Engineer: The target is a Stenotrophomonas antitoxin Xre/MbcA/ParS toxin-binding domain-containing protein, possibly just one domain: MTNLEELRGPAFRAFVGLARAWKLTDSEQLLLLGCPSGADFSHWKEGDLATLGVDAITRISLLLGIYSALHAIFTDPDQADTWLRRTHANGELAGGRALDLMVCNGLPGVRQVHGQLRCLVI

The starting nanobody, numbered sequentially, is: QVQLVESGGGLVQPGGSLRLSCAASRSVSSLLYVGWYRQAPGKERESVASHLILLPPKYADSVKGRFTISRDNAKNTVYLQMNSLKPEDTAVYYCTTKEDLGTPQSWGQGTQVTVSS

Here is the predicted structure of the unmutated complex.
Amino acid sequence: MTNLEELRGPAFRAFVGLARAWKLTDSEQLLLLGCPSGADFSHWKEGDLATLGVDAITRISLLLGIYSALHAIFTDPDQADTWLRRTHANGELAGGRALDLMVCNGLPGVRQVHGQLRCLVI
Amino acid sequence: QVQLVESGGGLVQPGGSLRLSCAASRSVSSLLYVGWYRQAPGKERESVASHLILLPPKYADSVKGRFTISRDNAKNTVYLQMNSLKPEDTAVYYCTTKEDLGTPQSWGQGTQVTVSS
């Protein structure tokens, strides 16, 4: 990862792929990207990525790590892609959905889910 | 649909090196996921190396430190550099990519690597 400008295109395309795989709403997408303005998000979707900065790219990198870990844990892609929305009545994920932790707690929430899943994958 | 063509396989002595190439029908810089798998006779296809954009490459334990996956944007090619080859590395090697994270992998035709005295 040596040139941030070269990574903007691939990073946002990867995020669009995650949003599709995880069936994220627009609201969930904005929150996971660090609450960019609606105008910035609209420009990004149209291919104008000038305002896609280090914070959003860092978040996308962590989200890709979560995706990778889930697909290492689950052989069934449907199980991997739906895991974030499952309600967990017990366990370390606060008795709720991992997606809610990620969306509501900002970058720390994303890092928490990322860390927990990375510990399950060797 | 992305088409992939592998090349660079062949016969090599133990301890030798080979560099596999994978030409893609789309720009290599635009591929989110690239990987190399191998299949030995009578065995299932297994992941050898992969690279999901923004993340470090991943390698099977059996090849860590010996194999390196890379991309060359100027040549529109994905490489697998294989060093310190062992007879156990004998297999057909396949290049793979995902067009979208939610879709099945696309595969090349494969290239044979044989490590033998």

Where do they meet?

Analyst: On target helices offering a nonpolar patch, including Ala14, Leu18, Leu64 and Tyr67, alongside positively charged Arg13 and Arg20. All structures and binding effects here are computed and would need experimental confirmation. Each variant is compared with the best design so far, the reference.

Engineer: In the binder's CDR3, Leu101 packs against target Gly17, Leu18 and Tyr67, while Gly102 has no steady contact. CDR1's Ser29 grazes target Pro10 and Arg13. Is this binder improved by S29R/L101T/G102D?

Analyst: It appears not; predicted binding worsens, with no reliable pose. Threonine may be too polar for that patch, and arginine may repel Arg13.

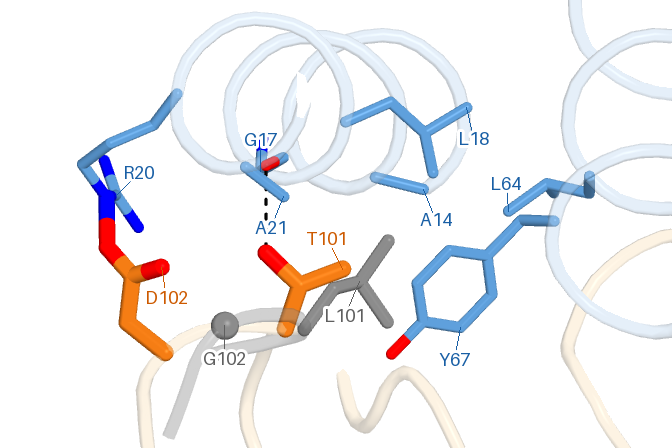
L101T/G102D near target Gly17, Leu18 and Tyr67, with old side chains gray, new ones orange and target residues blue. Dashes in these pictures mark polar contacts in a single prediction; the discussion ignores those that don't recur across predictions.

Engineer: In CDR2, Ile53 only brushes the target, but Leu54 nestles among target Leu7, Ala11, Ile60, Ser61 and Leu64. Is the I53H/L54F variant a weaker or stronger partner?

Analyst: Far weaker, the predictions say, and its placement is uncertain. A rigid ring may not fit leucine's niche.

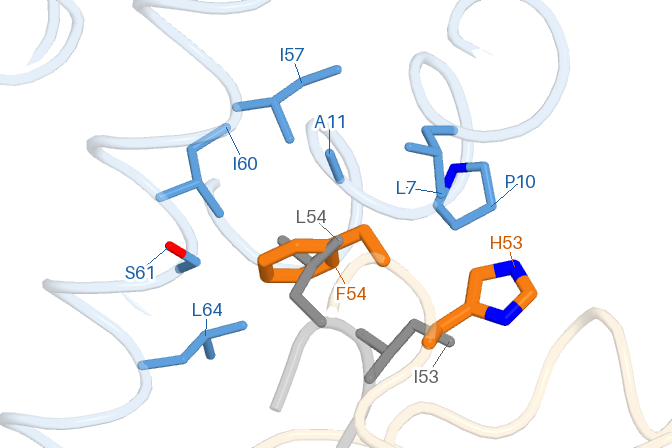
I53H/L54F near target Ala11, Ile60 and Leu64.

Engineer: Consider S30Y/I53L. Binder Ser30 makes a backbone hydrogen bond to target Arg13, and Ile53 is peripheral. Does this raise, lower or preserve binding?

Analyst: Preserves it, in the model. Tyr30 keeps that bond and leans on Arg13, while Leu53 meets target Pro10. These edge contacts apparently add little.

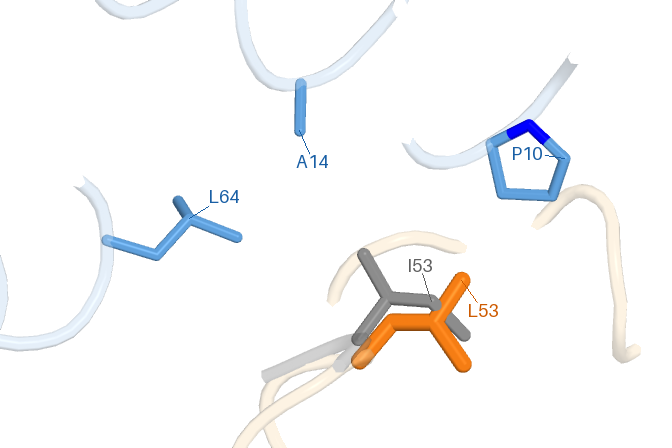
I53L beside target Pro10, Ala14 and Leu64.

Engineer: Binder Asp100 forms a salt bridge with target Arg20, next to Leu101's nonpolar contacts. Does D100I/L101M strengthen the hold?

Analyst: No, predicted binding stays roughly where it was. Ile100 loses the bridge, and Met101 still rests on target Gly17 and Tyr67. The bridge seems dispensable here, with methionine a plausible stand-in for leucine.

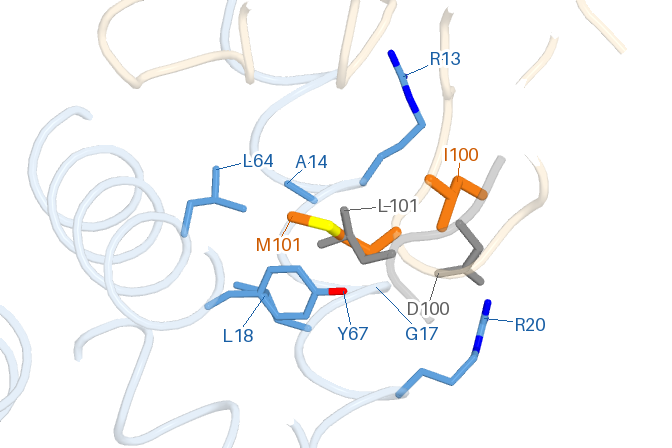
D100I/L101M near target Gly17, Arg20 and Tyr67.

Engineer: Binder Leu52 and Leu55 cover target Leu64, with Leu55 also reaching Gly65 and Ile53 lying alongside. Assess whether L52K/I53V/L55F gains or loses affinity.

Analyst: It is expected to lose a great deal, and no dependable pose emerges. Charge against Leu64, or a ring against the helix, could be responsible.

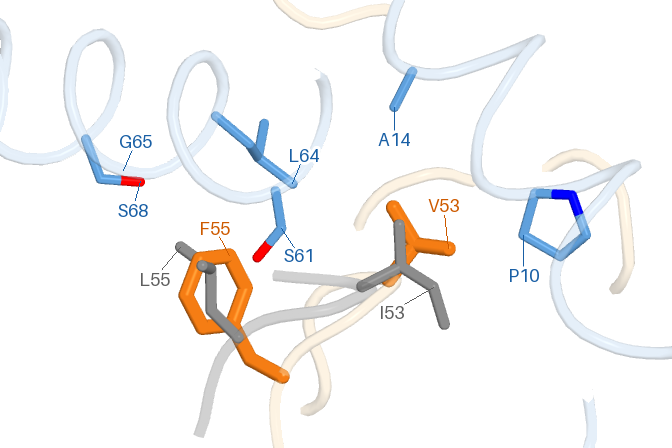
I53V/L55F near target Pro10, Leu64 and Gly65.

Engineer: Is the binder improved by I53Y/L54P/L55F, which replaces the peripheral isoleucine and two leucines on target Leu64?

Analyst: It appears not; predicted binding worsens sharply, leaving the pose unresolved. Proline could distort the loop while removing leucine's reach.

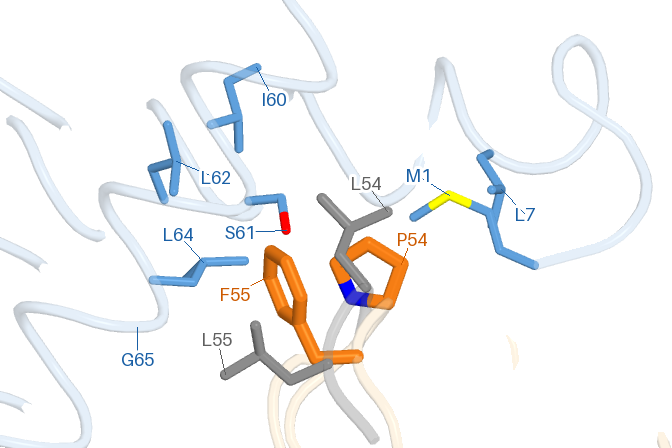
L54P/L55F laid onto the reference pose, near target Ile60, Leu64 and Gly65.

Engineer: Binder Leu32 lies against target Pro10, Arg13 and Ala14, and Asp100 pairs with Arg20. Is L32G/D100G a weaker or stronger partner?

Analyst: Weaker, it appears, with no trustworthy modelled pose. Glycines remove side-chain contact and may loosen both loops.

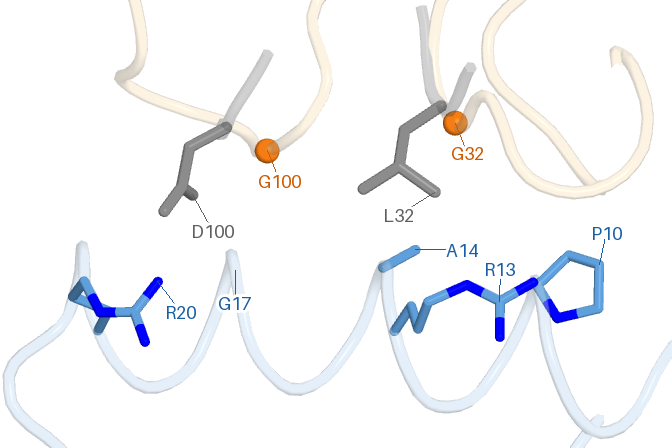
L32G/D100G near target Arg13, Ala14 and Arg20.

Engineer: Consider S30D/T103R. Binder Ser30 bonds to target Arg13 through the backbone, and Thr103 has no lasting contact. What happens to binding?

Analyst: The prediction rises, making this the reference. Asp30 keeps the bond, and its charge may suit Arg13. Arg103 sits near the like-charged target Arg20, so its contacts don't explain the gain.

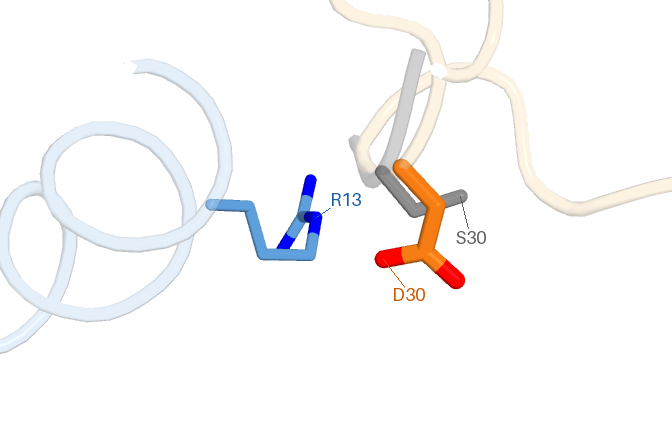
S30D beside target Arg13.

Engineer: Binder Ser29 now has a backbone bond to target Arg13, Leu54 touches Ala11 and Leu64, and Asp100 still bridges to Arg20. Does S29F/L54P/D100E strengthen the hold?

Analyst: No, computed binding gets much weaker, without a convincing pose. Losing Leu54 is again a suspect.

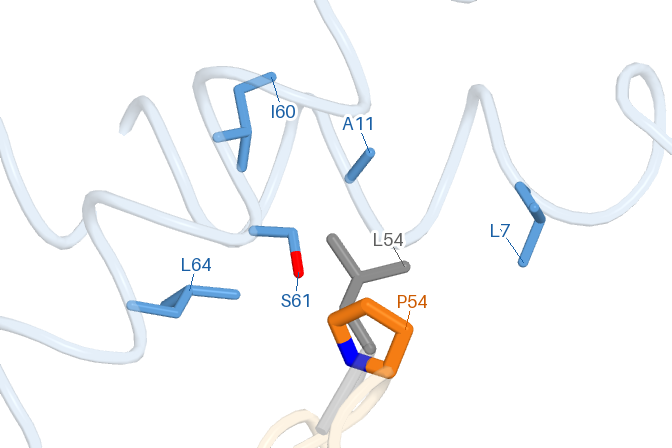
L54P laid onto the reference pose, near target Ala11, Ile60 and Leu64.

Engineer: Binder Asp30 bonds to target Arg13, and Leu55 rests on Leu64. Is D30A/L55Y likely to gain or lose affinity?

Analyst: Likely to lose heavily, by prediction. Tyr55 hydrogen-bonds to the backbone of target Ser61 and Gly65, but Ala30 hardly reaches Arg13, and binder Lys98 loses its bond to target Tyr67. The ring may nudge the binder out of position.

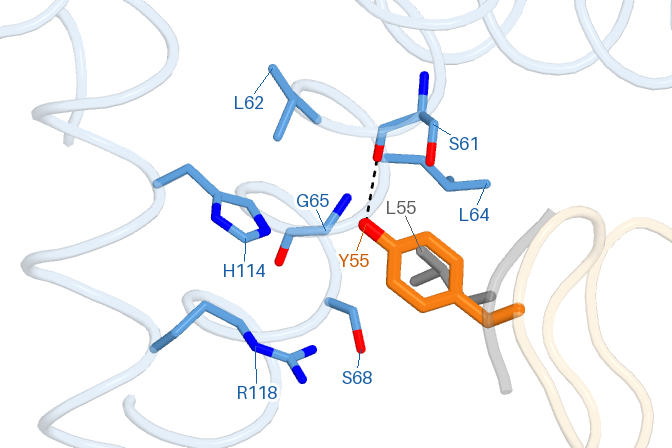
L55Y near target Ser61, Leu64 and Gly65.

Engineer: Binder Ile53 now touches target Pro10, Lys98 bonds to Tyr67, and Leu101 covers Gly17, Leu18 and Tyr67. Is the binder improved by I53F/K98H/L101Q?

Analyst: It appears not; predicted binding falls steeply and no pose is secure. Like threonine, glutamine may be too polar at 101.

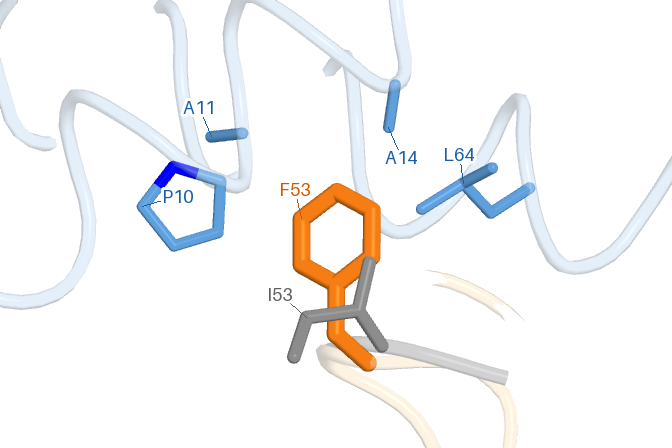
I53F laid onto the reference pose, near target Pro10, Ala14 and Leu64.

Engineer: D30E/L54V/D100E lengthens the acids facing target Arg13 and Arg20 and shortens the leucine on Ala11 and Leu64. Weaker or stronger?

Analyst: Much weaker, it appears, with no settled pose in the model. Valine may fall short of the niche, though the glutamates could also contribute.

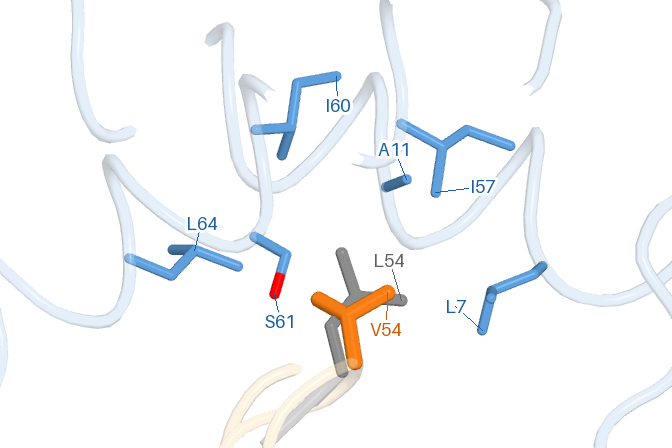
L54V near target Ala11, Ile60 and Leu64.

Engineer: Consider L31D/G102Y. Binder Leu31 has no steady contact, and Gly102 skims target Gly17 and Ala21. Does it raise, lower or preserve binding?

Analyst: Lowers it, as modelled. Asp31 stays unengaged, while Tyr102 packs against target Arg20. Despite some added packing elsewhere, Asp100's salt bridge, Lys98's hydrogen bond and Leu32's contact with Arg13 disappear, suggesting the ring displaces its neighbors.

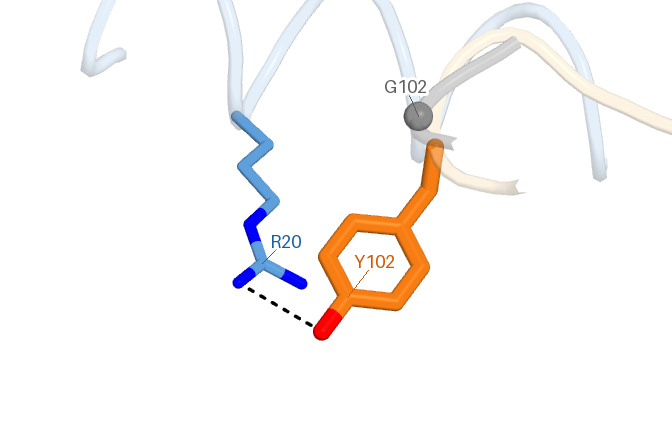
G102Y beside target Arg20, with the old binder laid onto the new pose.

Engineer: Binder Ser29 bonds to target Arg13, and Asp100 pairs with Arg20. Does S29D/D100R strengthen the hold?

Analyst: No, predicted binding gets far weaker, and the pose is indeterminate. Arg100 probably meets repulsion from the target's arginines, which the tolerated isoleucine would escape.

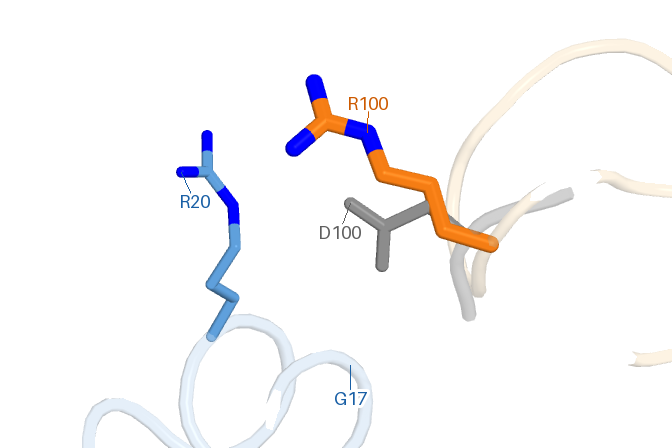
D100R near target Gly17 and Arg20.

Engineer: Assess K98N/L101V. Binder Lys98 hydrogen-bonds to target Tyr67, as does Leu101 through the backbone while covering Gly17 and Leu18.

Analyst: It is predicted to gain affinity and becomes the reference. Asn98 makes no steady contact, and binder Leu32 and Leu52 lose packing on Arg13 and Leu64, respectively. Val101, however, keeps the backbone bond and touches target Ala14, Gly17, Leu64 and Tyr67. A compact nonpolar side chain may seat the loop better.

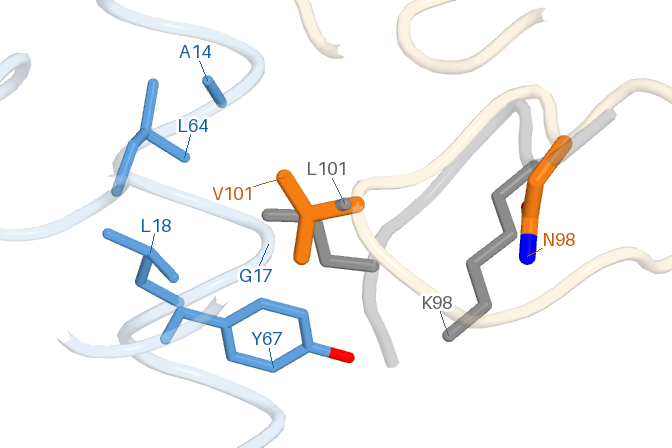
K98N/L101V near target Ala14, Leu64 and Tyr67.

Engineer: Binder Leu32 now touches target Ala14, Ile53 is marginal, and Arg103 bonds to target His71 and the backbone of Phe74 and Thr75. Is the binder improved by L32Q/I53V/R103N?

Analyst: It appears so in the predictions, and this becomes the reference. Gln32 bonds to target Pro10's backbone and packs against Arg13 and Ala14, Val53 stays marginal, and Asn103 bonds to Arg20. Binder Asp30 and Glu99 pick up backbone bonds to Arg13, and Leu52 returns to Leu64. Better polar pairing probably helps, though no single replacement can be credited.

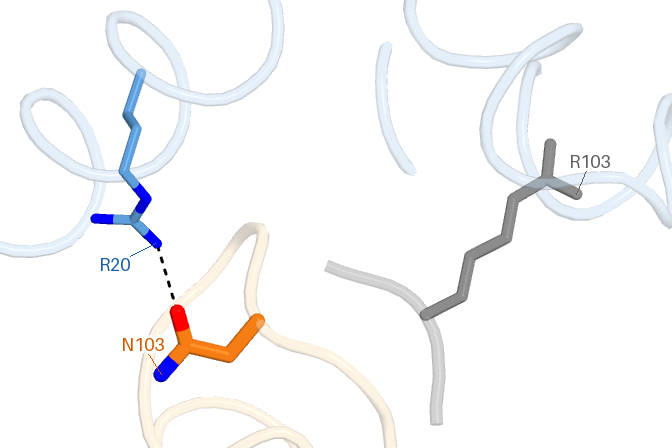
R103N beside target Arg20, with the old binder laid onto the new pose.

Engineer: Which design is best overall?

Analyst: That one, carrying S30D/L32Q/I53V/K98N/L101V and Asn103. It has a confident modelled interface and far better predicted binding than the start: QVQLVESGGGLVQPGGSLRLSCAASRSVSDLQYVGWYRQAPGKERESVASHLVLLPPKYADSVKGRFTISRDNAKNTVYLQMNSLKPEDTAVYYCTTNEDVGNPQSWGQGTQVTVSS

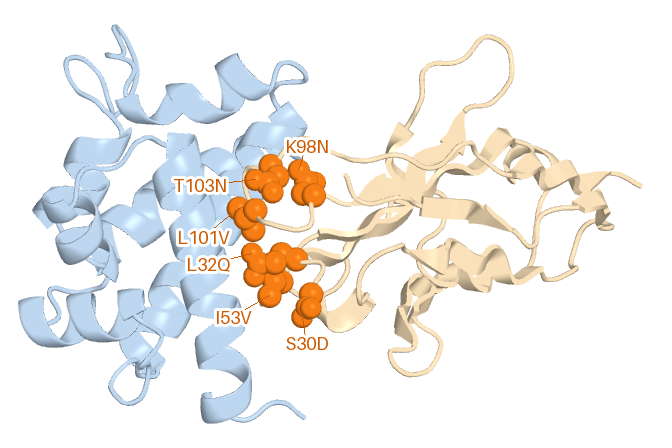
The final complex, target pale blue and binder pale orange, with side chains that differ from the start as orange spheres.

Engineer: What does this target want from a binder?

Analyst: The predictions favor leucines at binder positions 52, 54 and 55 around target Leu64, and a nonpolar residue at 101, with valine in the best design. Around that core they favor polar partners: Gln32 for target Pro10, Asn103 for Arg20, and Asp30 and Asp100 for Arg13, where Asp100's salt bridge ends up. Gly102 bonds to target Tyr67 through the backbone and seems best left small.

They disfavor replacing Leu54, rings at 55, polar residues at 101 and positive charge at 52 or 100. Because the replacements all come in combination, each of these preferences is an inference.